Mutating a minibinder against a Pseudoalteromonas antitoxin family protein

Target sequence: MKTSQDKNTEKAEKAEIKKATTAGLKASLNILDKWGASTDQAINILQLGRATYFNVKKDPTRANLNNDQIERLSYLLNMHQALRLVFDNPENVYGFMGFENNNEFFNGKKPLDVIATGSFGSLYETFKRIDAMRGAQW

Starting binder sequence: MSRREIRIIILILFRVLLRLEENGGDFIEEAREEARRLRRRIENSGNRFLERLVDGFEDMIENFREFIQ

The two are predicted to dock like this:
Amino acid sequence: MKTSQDKNTEKAEKAEIKKATTAGLKASLNILDKWGASTDQAINILQLGRATYFNVKKDPTRANLNNDQIERLSYLLNMHQALRLVFDNPENVYGFMGFENNNEFFNGKKPLDVIATGSFGSLYETFKRIDAMRGAQW
Amino acid sequence: MSRREIRIIILILFRVLLRLEENGGDFIEEAREEARRLRRRIENSGNRFLERLVDGFEDMIENFREFIQ
């Protein structure tokens, strides 16, 4: 049986986790905006409901993300970090996801359109292709 | 490394973002120390995603306003 002190400690820990995920969400939403993601694309990428998306855009502290959604945020962050290393100008760092890409995986589509299908596999595979560009630098 | 451990590392990174947002440059040295601890924690994991996430952590710390604006 949990004591009153144990319940207070668990409440404090959950509040800190929520604050941390709120920070991750704010960063991810900023990244998506800079990539030029539409509302529908952001919803699919993050696996949010439309009403939920609107609420968290207005007030990110309203977010209550599951484990899948938390991992999706980390992929967006990791992809952005990789793009910063690959490209030396902001136009390409932020523009890459919106450029039609002839790589076999993207097949002429914009990488943003590929991850906007909403599958986790699309996020994973897109990250792998961006990460591979680090090794192919010039 | 378990999925739970991976999630803990992600949350630590997000917590550092939170502290940088709240404290700005005053938290930079603590954030760098956290990055060194995370690197030691994952260095033998074999998890390329986490290795890349932690590798990018220093850049994120030095440029955190871009990530949280």

The target is an MbcA/ParS/Xre antitoxin family protein from an unclassified Pseudoalteromonas, and the 69-residue binder meets a helical site on it. From the binder's first helix, F14 rests on a nonpolar patch formed by target A20, G24, L73 and L77, with salt bridges on either side. From the third helix, F49 and R52 lie against target F127, while D59 and E66 pair with target R84.

All structures and outcomes here are computed predictions, unconfirmed by experiment. Each candidate is made from the best design so far, the incumbent, and compared with it. Mutations always refer to the binder.

R7W scores far below the starting design. Binder R7 lies against target N67 and hydrogen bonds to it, whereas the tryptophan version has no reliable predicted placement. A broad, rigid ring may fit poorly where a flexible chain sits.

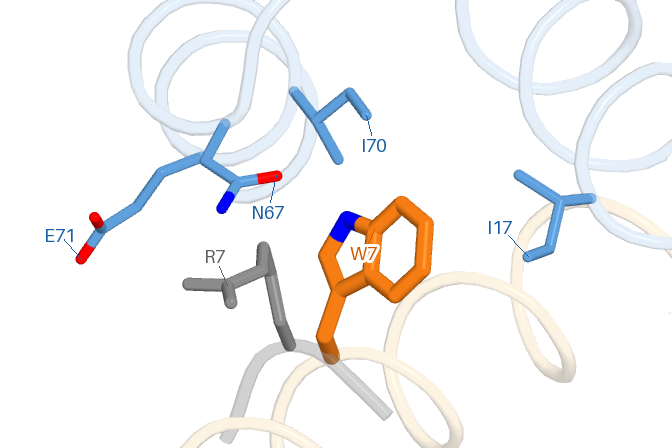
R7W is shown with the old side chain in gray, the new one in orange, and target I17, N67, I70 and E71 in blue. The close-ups each come from a single predicted structure, whose polar contacts are dashed; only those that persist from model to model count as bonds in the text.

R52N+N63A underperforms in silico by a wide margin. Binder R52 stretches along target F127, D131 and R134, forming a salt bridge with D131. Asparagine hydrogen bonds to the latter two but gives up the packing and the charge pair. Alanine at 63 largely withdraws from target R84, and binder D59 loses its bridge to that residue. Either mutation could be responsible.

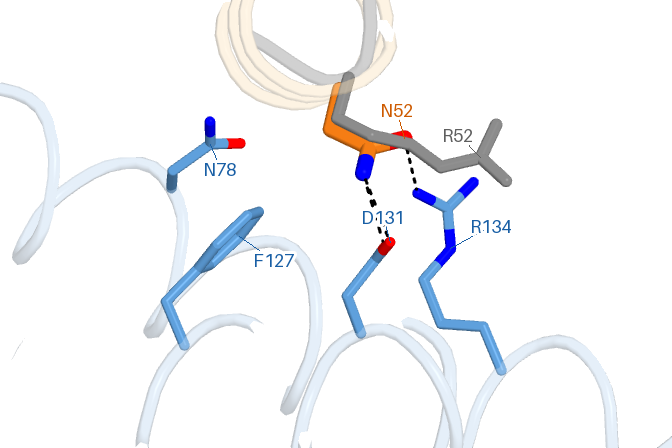
R52N appears with target N78, F127, D131 and R134.

With L18D, predicted binding is stronger. Aspartate lies against target K19 and A23, just as leucine does. Nearby, binder R15 gains a salt bridge to target E16, while binder L11 and F14 gain packing on target A20 and S74, respectively. A negative charge plausibly suits the lysine's neighborhood, although no direct salt bridge appears. This candidate becomes the incumbent.

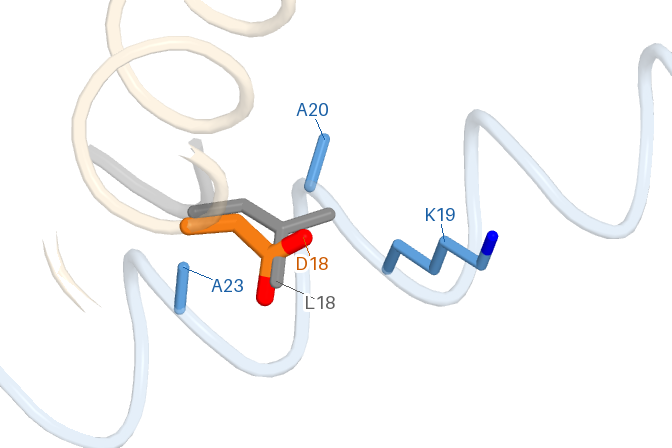
L18D is drawn beside target K19, A20 and A23.

R3H+R15I scores far below the incumbent. The two arginines form salt bridges with target E71 and E16, respectively, and without them the binder cannot be placed with confidence. Neither a mostly neutral histidine nor a nonpolar isoleucine would be expected to replace such a charge pair, but their separate costs are unknown.

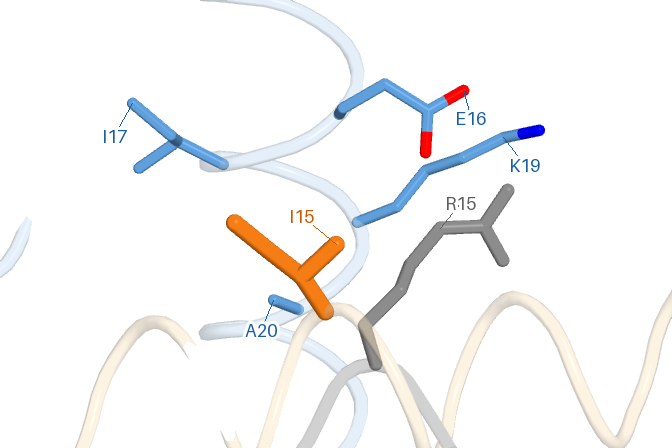
R15I is shown near target E16, I17, K19 and A20.

R7M+G56A+Q69E scores about level with the incumbent and is not kept. Methionine trades the arginine's hydrogen bond to target N67 and salt bridge to target E71 for packing along N67 and I70. Alanine at 56 leans on target Q81 in place of glycine's backbone hydrogen bond, and position 69 loses its backbone hydrogen bond to target N30. A flat result like this can hide opposing effects.

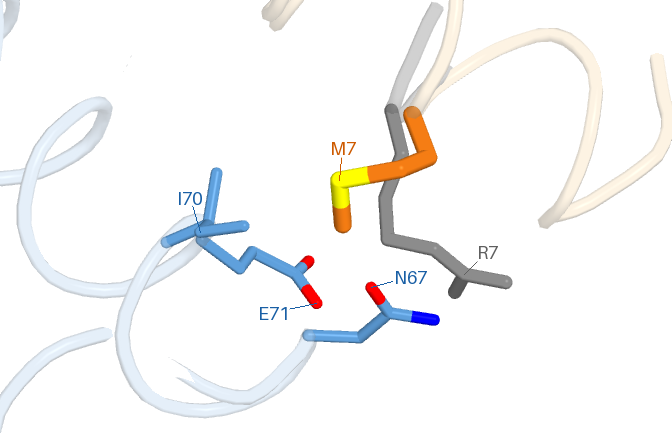
R7M appears beside target N67, I70 and E71.

For L53D+E66Y, predicted binding is much weaker, and no dependable complex emerges. In the incumbent, L53 sits against target N78 and E66 pairs with target R84. Aspartate may put a charge where it is poorly solvated, while tyrosine removes a charge that has a partner.

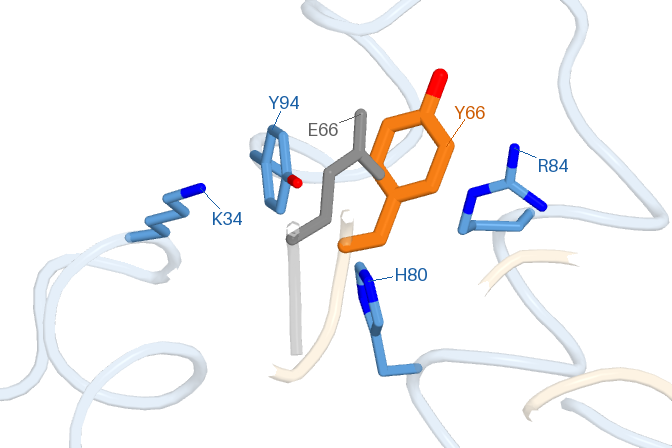
E66Y is shown among target K34, H80, R84 and Y94.

R52E+G56H+F67M underperforms heavily in silico. The binder's position becomes uncertain, so only the old contacts offer clues. Glutamate at 52 would face the like charge of target D131, histidine at 56 adds bulk where the backbone approaches target Q81, and methionine at 67 removes a ring from target H80 and Q81. Any of these could contribute.

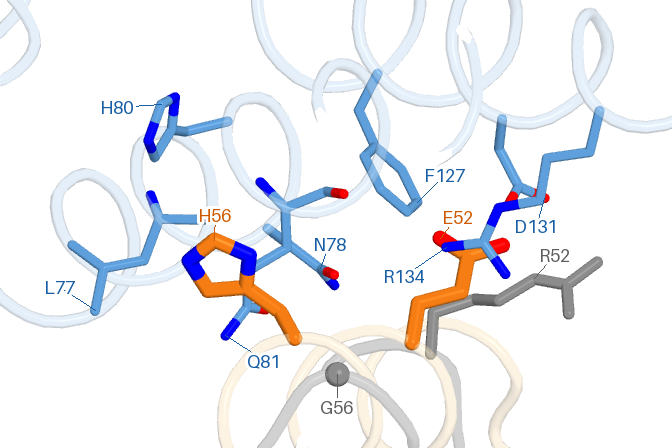
R52E and G56H are laid onto the incumbent's pose, near target residues including N78, Q81, F127, D131 and R134.

F14K+N63T scores far below the incumbent and yields no trustworthy pose. Binder F14 covers the target's nonpolar patch around L73 and L77, whereas binder N63 only grazes target R84. Burying a lysine in that patch seems the likelier problem, though the mutations are not tested apart.

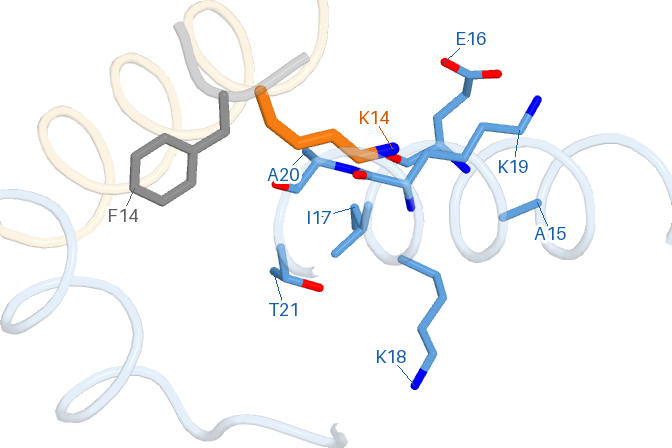
F14K is laid onto the incumbent's pose, with target A15 through T21 drawn.

L17A+R52V makes predicted binding much weaker, leaving the bound arrangement unresolved. Binder L17 only brushes target A23 and A27, although it could also support the binder's own fold. Valine at 52, like the earlier asparagine, lacks the length and charge that arginine brings to target F127 and D131, which may explain part of the drop.

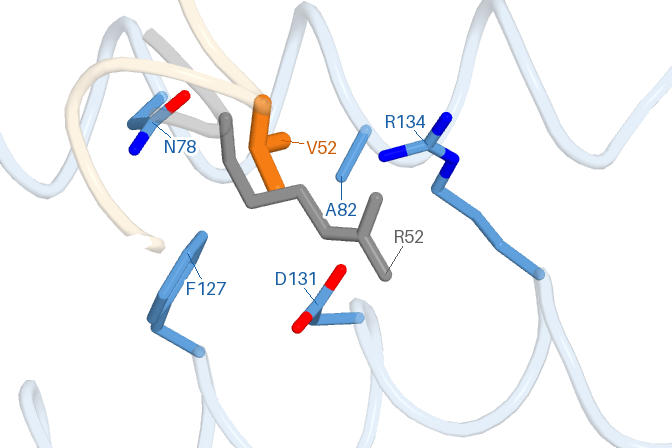
R52V appears with target N78, A82, F127, D131 and R134.

I10R+D18M+Q69S also scores far below the incumbent, with no convincing placement. Binder I10 nestles against target E71 and S74, where a long, charged arginine may not fit. The candidate also discards the helpful aspartate at 18 and changes a residue with a backbone hydrogen bond to target N30, so the cause cannot be singled out.

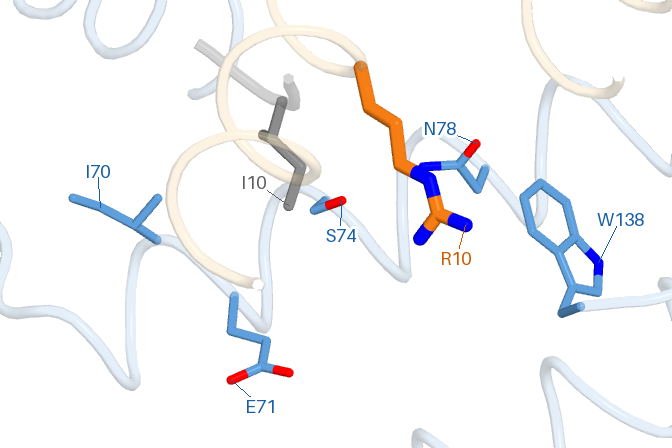
I10R is drawn with target I70, E71, S74, N78 and W138.

L17F+F67S underperforms sharply in silico. The new phenylalanine at 17 reaches target L77, but serine at 67 abandons the packing on target H80 and Q81, and binder R7 loses its bridge to target E71. The added ring may fail to make up for the lost one, or may itself disturb the fit.

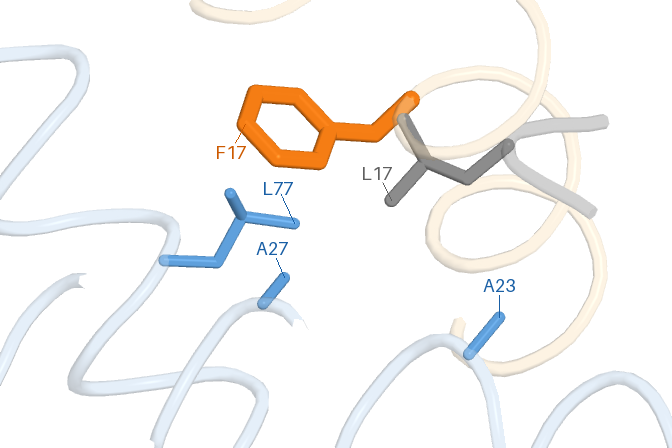
L17F is shown beside target A23, A27 and L77.

R7M+E21D+Q69E outperforms the incumbent in silico. Methionine again lies along target N67 and I70, suggesting that a flexible, nonpolar chain fits where tryptophan does not. The shorter aspartate at 21 keeps the salt bridge to target K26, and glutamate at 69 exchanges a backbone hydrogen bond for glancing contact with target N30 and K34. No single mutation can take the credit, and all three join L18D in the new incumbent.

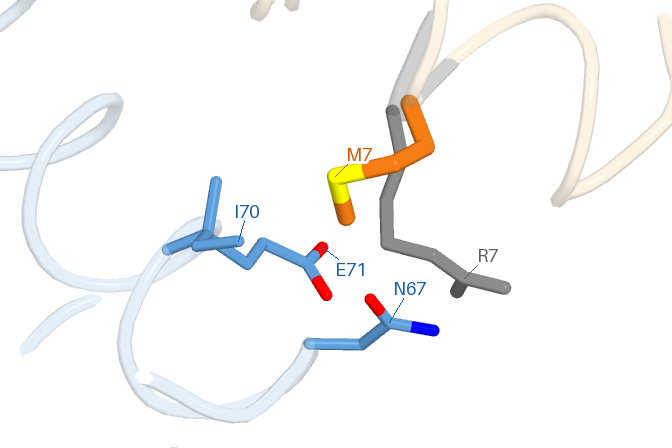
R7M is drawn with target N67, I70 and E71.

I61V scores below this incumbent. Neither side chain makes lasting contact with the target, yet binder R48 loses a bridge to target D131 and binder E66 loses backbone hydrogen bonds to target N30 and K34, while binder D55 gains a bridge to target R134. The effect is presumably indirect, perhaps through packing within the binder.

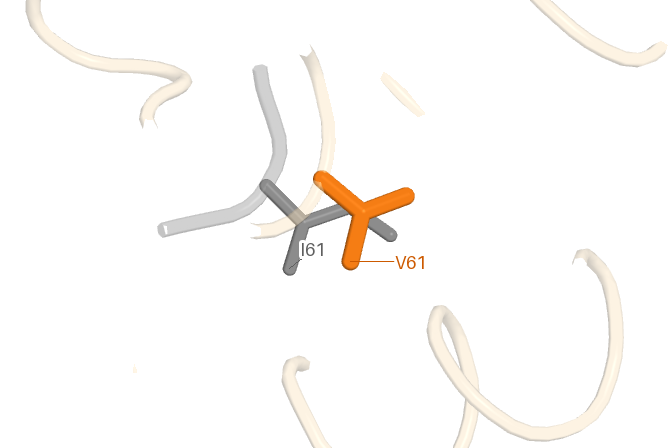
I61V is shown with no target residue close enough to draw.

E66D leaves predicted binding about the same, so the incumbent stays. Aspartate preserves the salt bridge to target R84 and the hydrogen bonds to target H80 and Y94. It loses packing on Y94 but adds a bridge to target K34. The acidic group appears to matter more here than the length of the chain carrying it.

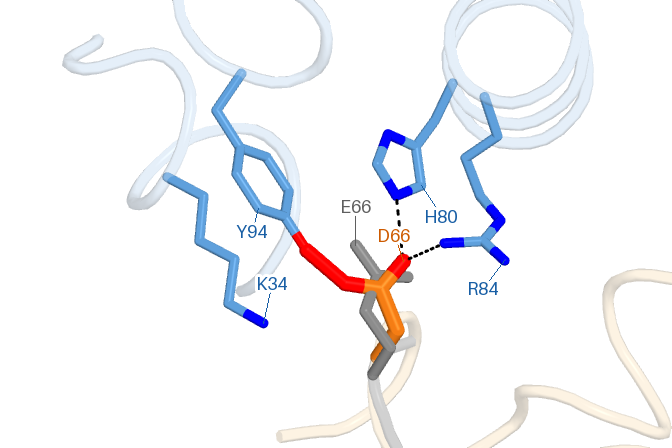
E66D appears among target K34, H80, R84 and Y94.

I68L scores on a par with the incumbent and is not adopted. Isoleucine only skims target K26 and N30, while leucine rests on target A23 and makes a backbone hydrogen bond to K26. Losses elsewhere, including binder D18's contact with A23, may offset that gain.

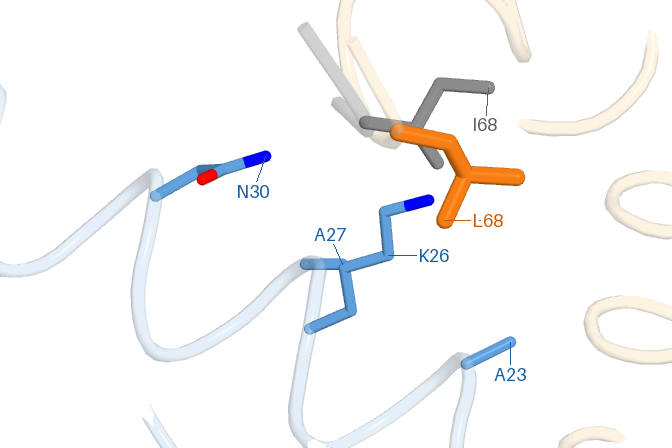
I68L is shown beside target A23, K26, A27 and N30.

With R15Y, predicted binding is essentially unchanged, and the incumbent holds. Tyrosine gives up the salt bridge to target E16 and hardly engages the surface. However, it also removes a positive charge near target K19, which now pairs with binder D18 and E22. One set of charge interactions may be substituting for another.

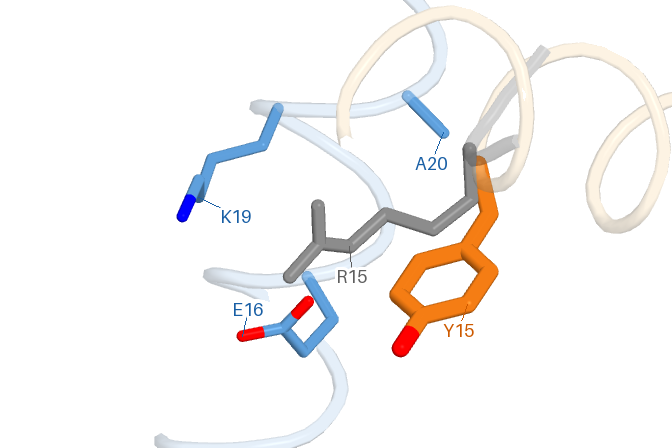
R15Y is drawn near target E16, K19 and A20.

G56A underperforms in silico. Packing on target Q81 again replaces glycine's backbone hydrogen bond, and binder E66 and F67 lose backbone hydrogen bonds to target K34 and N30, respectively. Even a methyl group may hold the helix too far out. That cost could have masked a benefit in R7M+G56A+Q69E.

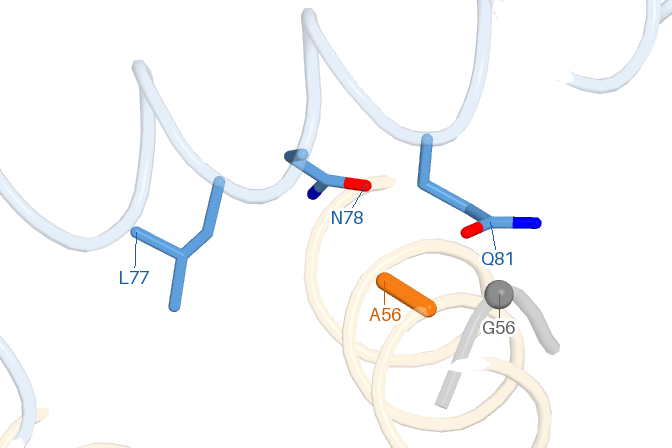
G56A appears with target L77, N78 and Q81.

E29P+I68L scores above the incumbent and replaces it. Leucine at 68 now settles against target K26 and A27, where isoleucine offers little contact. Position 29, in the binder's second helix, has no stable target contact before or after. Because I68L alone makes little difference, the proline appears to contribute, by itself or together with leucine, but the contacts do not explain how.

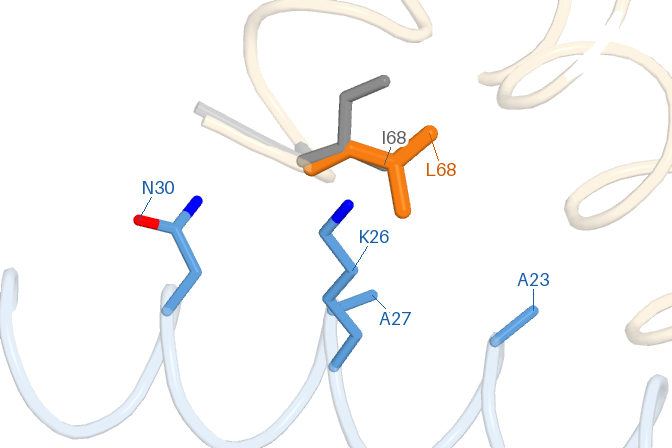
I68L is drawn with target A23, K26, A27 and N30.

This design is the best overall. It carries R7M+L18D+E21D+E29P+I68L+Q69E, scores far above the starting design and has a confidently predicted interface.

Final binder sequence: MSRREIMIIILILFRVLDRLDENGGDFIPEAREEARRLRRRIENSGNRFLERLVDGFEDMIENFREFLE

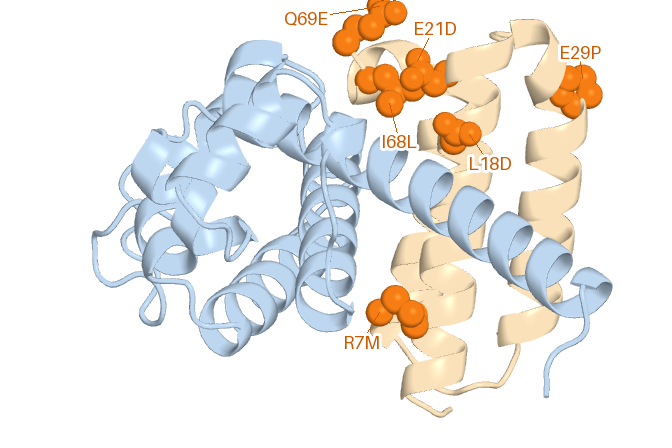
The whole final complex is shown with the target in pale blue, the binder in pale orange and the side chains that differ from the start as orange spheres.

Against this target, the predictions favor a first helix with a nonpolar center and well-placed charges around it. Binder F14 covers target A20, G24, L73 and L77, supported by binder I10, L11 and a flexible methionine at 7. Binder R3 pairs with target E71, and short acidic residues at 18 and 21 face target K19 and K26. Binder R15 pairs with target E16, though tyrosine does about as well there.

On the third helix, the predictions favor keeping aromatic rings at 49, against target Y75 and F127, and at 67, against target H80 and Q81. They also favor arginine at 52 for target F127 and D131, leucine at 53 against target N78, glycine at 56 beside target Q81, and acids at 59 and 66 for target R84. Either acid serves at 66. Leucine at 68 is favored in company with proline at 29, and isoleucine is preferred to valine at 61 despite lying away from the target.

The clearest things to avoid, each tested alone, are tryptophan at 7, alanine at 56 and valine at 61. The predictions also disfavor candidates that put charges at the packing positions 10, 14 and 53, or that replace R52 or F67, although that evidence comes entirely from combined mutations.